# Changing an antibody Fv against a bacterial sulfur carrier

The starting design was an antibody Fv modelled against the sulfur carrier subunit of bacterial molybdopterin synthase.

Target: MTTATATIRVRLFARYAELVGRAEAAVSVSLPATVDDVVRRLRDEFPGARELPERPLAAVNLRQVKLDTRVKDGDEVALLPPIAGG

Starting design: VH: EVQLVESGAEVKKPGASVKVSCKASGYTSEFDLMHWVRQAPGQRLEWMGWIDPNFGDTKYSQKFQDRVTITRDTSASTAYMELSSLRSEDTAIYYCARIEMILYRVSGQPHLKIKSYWGQGTLVTVSS VL: QSALTQPASVSGSPGQSITISCTGTSSDFGRYSSVSWFQQHPGKAPKLMLYDDSKRQSGVSSRFSGSKSGNTASLTISGLQAEDEADYYCSSATDDYAYVFGGGTKLTVL

Modelled complex:
Amino acid sequence: MTTATATIRVRLFARYAELVGRAEAAVSVSLPATVDDVVRRLRDEFPGARELPERPLAAVNLRQVKLDTRVKDGDEVALLPPIAGG
Amino acid sequence: EVQLVESGAEVKKPGASVKVSCKASGYTSEFDLMHWVRQAPGQRLEWMGWIDPNFGDTKYSQKFQDRVTITRDTSASTAYMELSSLRSEDTAIYYCARIEMILYRVSGQPHLKIKSYWGQGTLVTVSS
Amino acid sequence: QSALTQPASVSGSPGQSITISCTGTSSDFGRYSSVSWFQQHPGKAPKLMLYDDSKRQSGVSSRFSGSKSGNTASLTISGLQAEDEADYYCSSATDDYAYVFGGGTKLTVL
């Protein structure tokens, strides 16, 4: 059985980018994988990313998703912090 | 253009409940939180809670969590805030507010902007 | 739930600059949230002016600027105009997306 690997681009905004020290990151996950797996991989790979919540708001390719949404190679995941607009 | 229209003013007696509606129209983003915020006469804004109208998740202020319920009717594009066990200090204008987090691309890179929309406010008067 | 601390009132003359402070505890500001600022004219709903500490909402004059240092955020309005007379509220969110407003500041333009 060949395990496929995907490279997922992760975009970080506002305080998340400050905590991780970068606005963009790339992580590798073994398929099949979910957004939750991407978040966990990010938190494991980047020391500042351990400050991120375990269940952040997320988007895949600009569309809001639940964390159990599957990802594929080349997808872009955005993590959105709470923003006090209301 | 997004527009939020709230239900009409209410007069209630202590101990009763009130349910305010907020109907959204126009284009909406996929990152929508519908907030409820109140303001007693001459007082500060108080956040009561929000609902994610797409997934139904809610979050409530600790002050109101025992008395407030926020719901939605997806088919009617309407959110509701119900406050029970009313007291005179609950006399206030109740606003719904929509917070959109809009993701878009500039030269292939994602950017984030925020839009904020508010209903006209619903006066709820609680008097004996 | 506590409110963020703002001065009750601030005043300035047309053309001057003023600054409104907003102070919270570390729990009020959370690790992941930033500060937003709202303007409210009498009888109207609030209007978002700034978010993410310093980003201006579309259509908001560059006379409005914001900053945050430690547990204190600031809204600065330069070149004061009569129409700037309003109430101003800061807002922030906790780590778990609970929200809080400041007590509000009445700005008078004399």

Every structure and binding outcome described here was computed, not measured. Numbering is sequential along each chain. Binder residues are marked VH or VL, and unmarked residues belong to the target.

The target's tail, P81 to G86, lay between the two antibody chains. In CDR-H3, VH L103 and VH L112 covered the hydrophobic F13 and L80, while VH R105 formed a salt bridge with E76. CDR-H1 and CDR-H2 met the loop around Q64, and CDR-L1 reached R15, Y16 and E51. Each round began from the parent, the best design so far.

## Round 1: VH Y104->F

What VH Y104->F did, basically, was leave predicted binding about as it was. Neither ring made steady contact from this CDR-H3 position, so the hydroxyl seemed dispensable. Neighbouring VH L103 lost contact with L80, and the parent was kept.

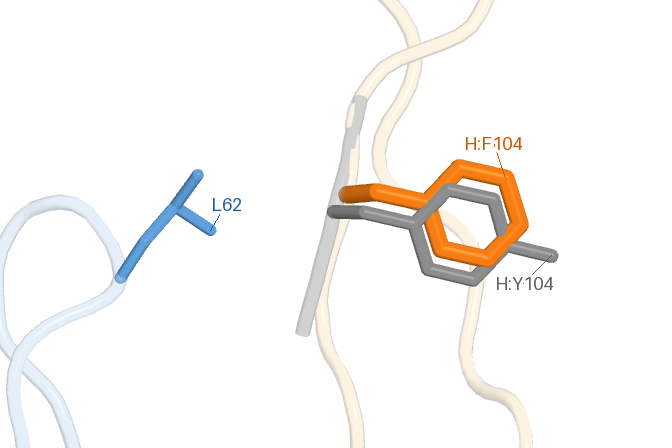
VH Y104->F near L62, with the old side chain gray, the new one orange and the target blue. Here and below, any dashes link polar atoms that lie close in one sampled model; only those that persist from model to model count as bonds in the text.

## Round 2: VH Q109->N

Versus the parent, the VH Q109->N variant was predicted to bind about equally well. This CDR-H3 glutamine only grazed E24, so the shorter asparagine, with no steady partner, probably gave up little. The parent stayed.

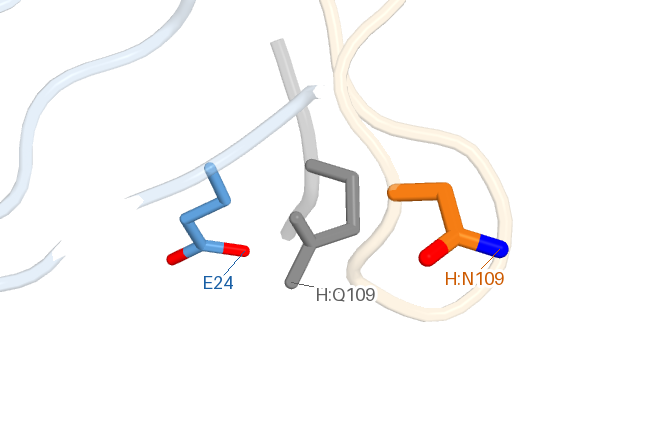
VH Q109->N near target E24.

## Round 3: VH Q109->N and VH L112->K

VH Q109->N with VH L112->K — a pair predicted to weaken binding. The variant could not be placed reliably and was dropped. Since the asparagine alone had been tolerated, suspicion fell on the lysine, which put a charge where leucine had covered F13 and L80.

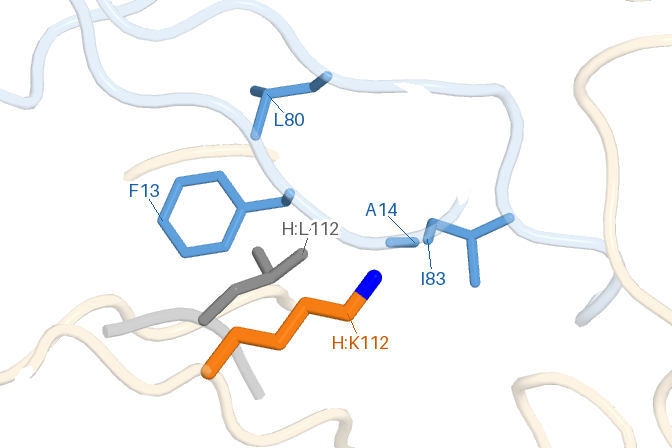
VH L112->K with target F13, A14, L80 and I83.

## Round 4: VH R105->Y and VL Y51->W

Where VH R105->Y and VL Y51->W were made, predicted affinity slipped. Tyrosine could not keep the salt bridge to E76, and tryptophan enlarged a framework residue that had rested on I83. Without a dependable pose, neither change could be singled out, and both were discarded.

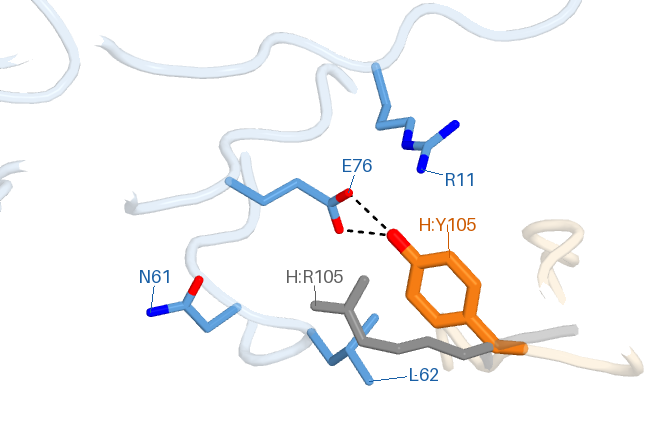
VH R105->Y with target R11, N61, L62 and E76.

## Round 5: VH L112->M

VH L112->M basically left predicted binding unchanged. Methionine kept F13 and traded L80 for I83, suggesting that another hydrophobic side chain could serve here. Elsewhere, VH R105 gained a salt bridge with E24 and VH L103 left L80. The parent was retained.

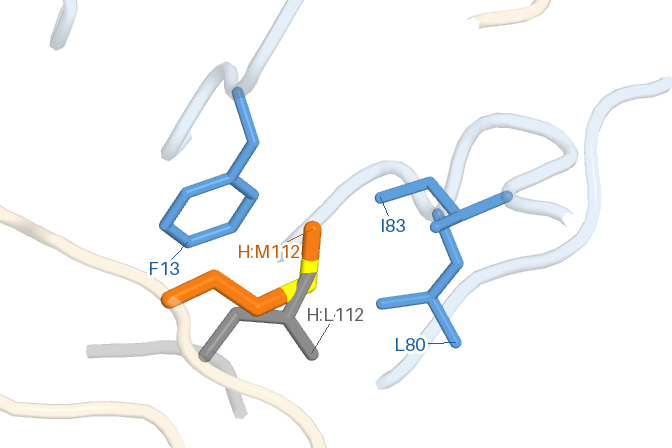
VH L112->M with target F13, L80 and I83.

## Round 6: VH R105->N

Against the parent, the VH R105->N variant was predicted to be a far weaker binder. No trustworthy pose emerged, but a short, neutral asparagine could not reproduce arginine's salt bridge to E76, a likely reason for the loss. The arginine stayed.

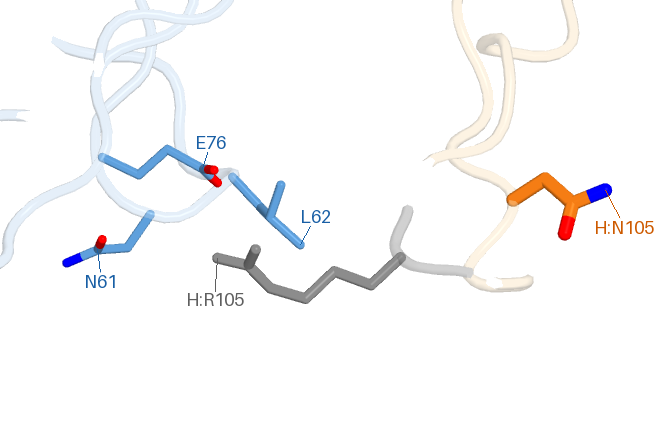
VH R105->N, laid onto the parent's pose, with target N61, L62 and E76.

## Round 7: VL Y99->Q

VL Y99->Q in CDR-L3 — a change that strengthened predicted binding. Tyrosine had hydrogen-bonded to the I83 backbone and touched A84, whereas glutamine lay against A84 and G86. VH A97, VH L112 and VL A93 also gained contacts with the tail, so removing the bulky ring may have let it settle between the chains.

Although VH F31 lost L80, and VH D52 and VH F55 lost Q64, this variant became the parent.

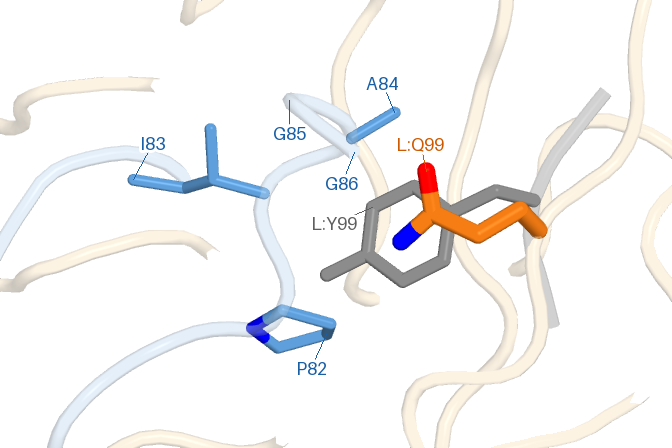
VL Y99->Q with target residues P82 to G86.

## Round 8: VH D32->P and VH R105->I

With VH D32->P and VH R105->I, predicted affinity fell sharply. The binder adopted a different pose, in which isoleucine met R11 and F13 instead of pairing with E76, and the CDR-H1 proline brushed R63 where aspartate had brushed Q64. The lost charge was a plausible cause, though proline could also have constrained its loop. Neither was kept.

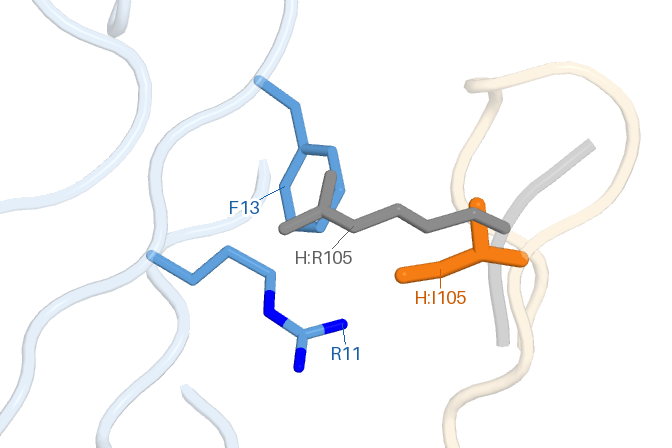
VH R105->I with target R11 and F13, the parent laid onto the new pose.

## Round 9: VH H35->L and VH R105->Y

What VH H35->L and VH R105->Y did together was reduce predicted binding. The CDR-H1 leucine touched G86 as histidine had. Tyrosine removed a positive charge near R9 but offered E76 only a hydrogen bond, probably a poor substitute for the salt bridge. Contacts with Q64 and L80 returned, while VH A97 and VL Y51 lost contacts with the tail. The pair was set aside.

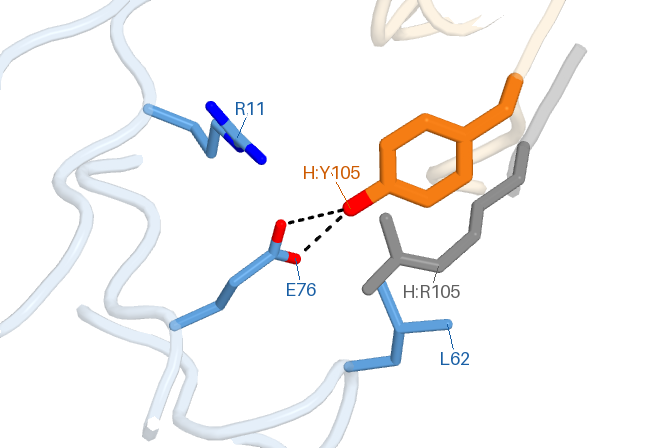
VH R105->Y with target R11, L62 and E76.

## Round 10: VH L103->F and VL Y97->I

Versus the parent, the variant with VH L103->F and VL Y97->I was the weaker predicted binder. Phenylalanine kept L62 and L80 but exchanged F13 for A59. In CDR-L3, tyrosine had lain against L57 and P82 and hydrogen-bonded to the L57 and L80 backbones, while isoleucine scarcely reached P82. Poorer packing at either site could have been responsible, and the parent stood.

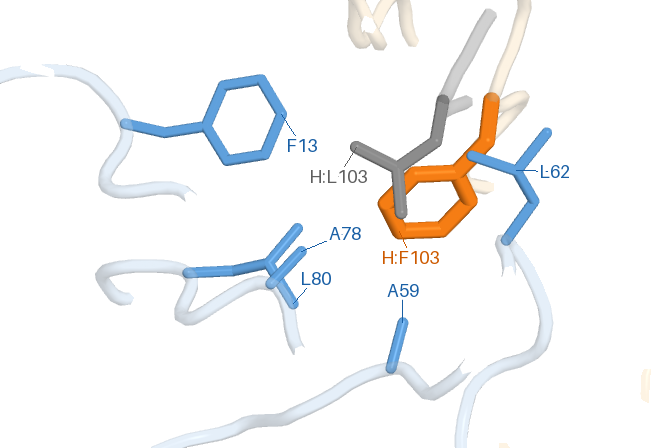
VH L103->F with target F13, A59, L62, A78 and L80.

## Round 11: VH I114->K and VL D52->N

VH I114->K with VL D52->N — a combination that greatly weakened predicted binding. The CDR-H3 lysine still lay on I83, and the CDR-L2 position remained at the fringe of A14. Placing a charge against hydrophobic I83 may have been costly, and VH L112 and VH W118 lost tail contacts too. Neither change was tested alone or carried forward.

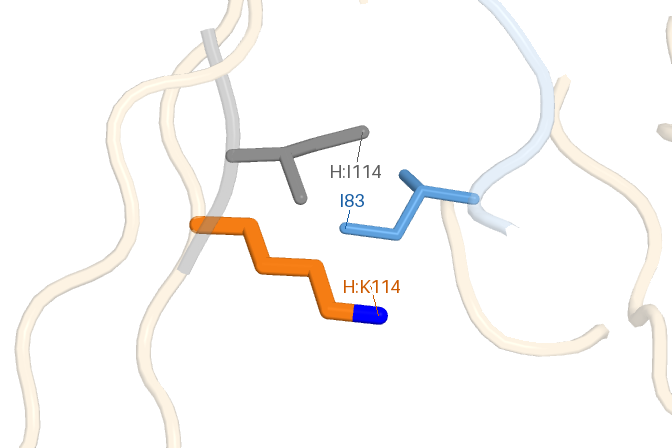
VH I114->K beside target I83.

## Round 12: VH P110->M and VL Q99->M

Where VH P110->M and VL Q99->M were made, predicted affinity climbed. The CDR-H3 proline had touched only R11. Its replacement also reached L62 and E76 and made a backbone hydrogen bond to R11, perhaps because methionine has the backbone NH that proline lacks.

VL M99 had no steady contact, giving up A84 and G86, while VH F31 regained L80 and VH D52 regained Q64. The contacts pointed toward the VH change without isolating it, and both entered the new parent.

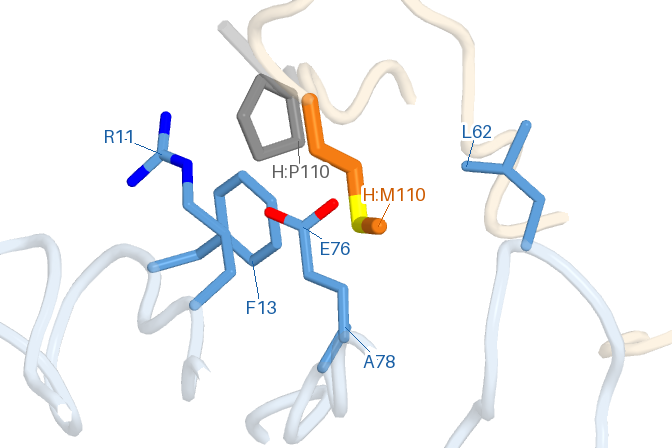
VH P110->M with target R11, F13, L62, E76 and A78.

## Round 13: VH F55->V

What VH F55->V did, in essence, was preserve predicted binding. The CDR-H2 ring had spanned Q64, V65 and K66, whereas valine just skimmed K66. VH D52 and VH N54 also lost hydrogen bonds to Q64. The contacts did not explain why this cost so little. The parent remained.

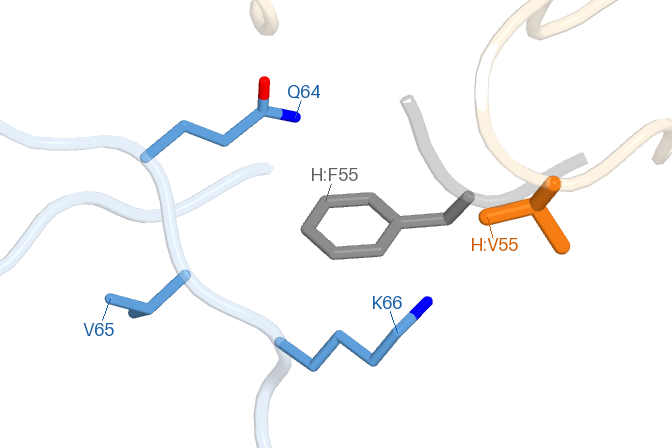
VH F55->V with target Q64, V65 and K66.

## Round 14: VL Y97->L

Compared with the parent, the VL Y97->L variant was expected to bind about as well. Leucine held on to P82 but lost L57, P81 and the hydrogen bonds to the target backbone, while several VH contacts rearranged. Those bonds therefore seemed dispensable, making their loss a less likely explanation for round 10. The tyrosine was kept.

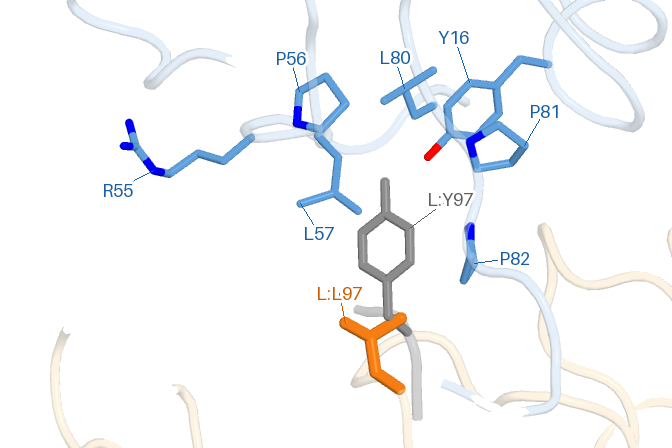
VL Y97->L with target residues including L57, L80, P81 and P82.

## Round 15: VH N54->G and VH M110->E

VH N54->G with VH M110->E — a large loss in predicted binding. Glycine removed a CDR-H2 hydrogen bond to Q64. Glutamate kept methionine's contacts but brought a negative charge close to E76. Repulsion was a likely contributor, although the glycine's share was unknown. Both were rejected.

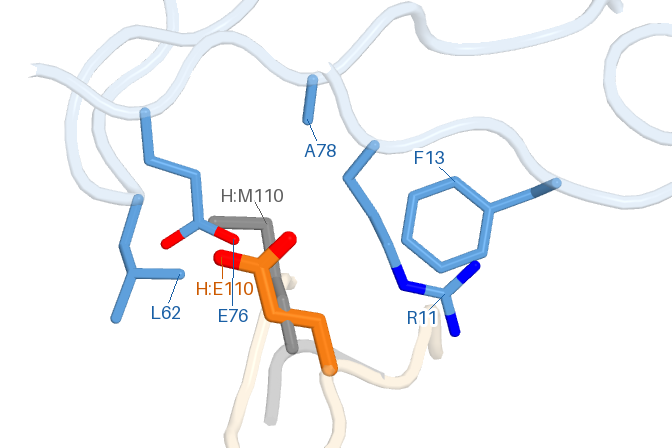
VH M110->E with target R11, F13, L62, E76 and A78.

## Round 16: VH F31->I and VH D52->N

Once VH F31->I and VH D52->N were made, predicted affinity rose. The CDR-H1 isoleucine kept Q64 and L80 but lost A59 and R63. The CDR-H2 asparagine only grazed L57 and Q64, where aspartate had hydrogen-bonded to Q64. These contacts did not account for the gain, and neither change could take the credit alone. Both were carried forward.

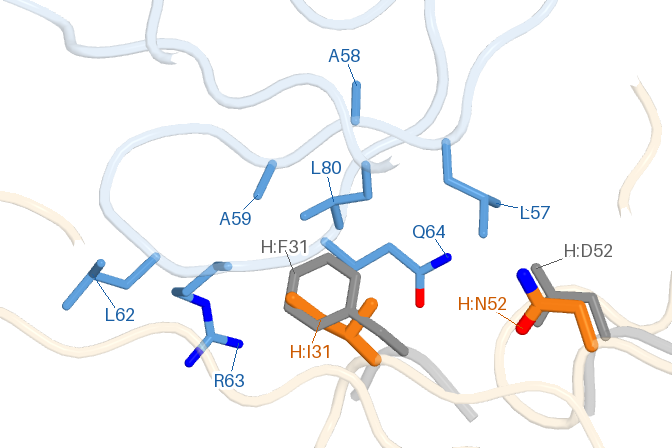
VH F31->I and VH D52->N with target residues including L57, A59, R63, Q64 and L80.

## The resulting design

The best design came from round 16 and was predicted to bind far better than the start, with a confidently modelled interface. It carried VH F31->I, VH D52->N, VH P110->M and VL Y99->M, the last by way of glutamine. In this model, VL M99 lay against G85 and G86.

Final design: VH: EVQLVESGAEVKKPGASVKVSCKASGYTSEIDLMHWVRQAPGQRLEWMGWINPNFGDTKYSQKFQDRVTITRDTSASTAYMELSSLRSEDTAIYYCARIEMILYRVSGQMHLKIKSYWGQGTLVTVSS VL: QSALTQPASVSGSPGQSITISCTGTSSDFGRYSSVSWFQQHPGKAPKLMLYDDSKRQSGVSSRFSGSKSGNTASLTISGLQAEDEADYYCSSATDDYAMVFGGGTKLTVL

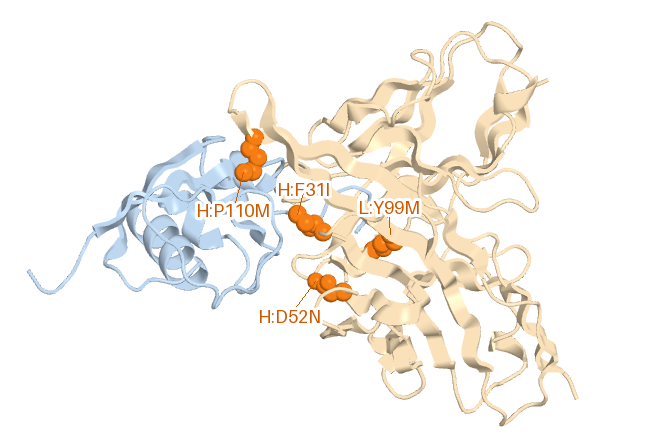
The final complex, with the target pale blue, the binder pale orange and side chains that differ from the start as orange spheres.

## What this target wants from a binder

The predictions favored a long, positive side chain facing E76, since every variant that replaced VH R105 fared worse. Around it, they favored hydrophobic CDR-H3 residues: VH L103 over F13, L62 and L80, leucine or methionine at VH 112 against F13, and VH I114 on I83. Methionine at VH 110, with its backbone bonded to R11, belonged to a favored pair of changes.

Along the tail, the models preferred glutamine to tyrosine at VL 99 and also accommodated methionine. At VL 97 they accepted tyrosine or leucine against P82. Near Q64, individual contacts seemed less decisive: VH 55 tolerated valine, and VH I31 with VH N52 was favored despite looser contact.

The predictions argued most clearly against giving up the E76 salt bridge. On the less direct evidence of paired changes, they also disfavored lysine at VH 112 or VH 114, against hydrophobic surface, and an acidic side chain at VH 110, beside E76.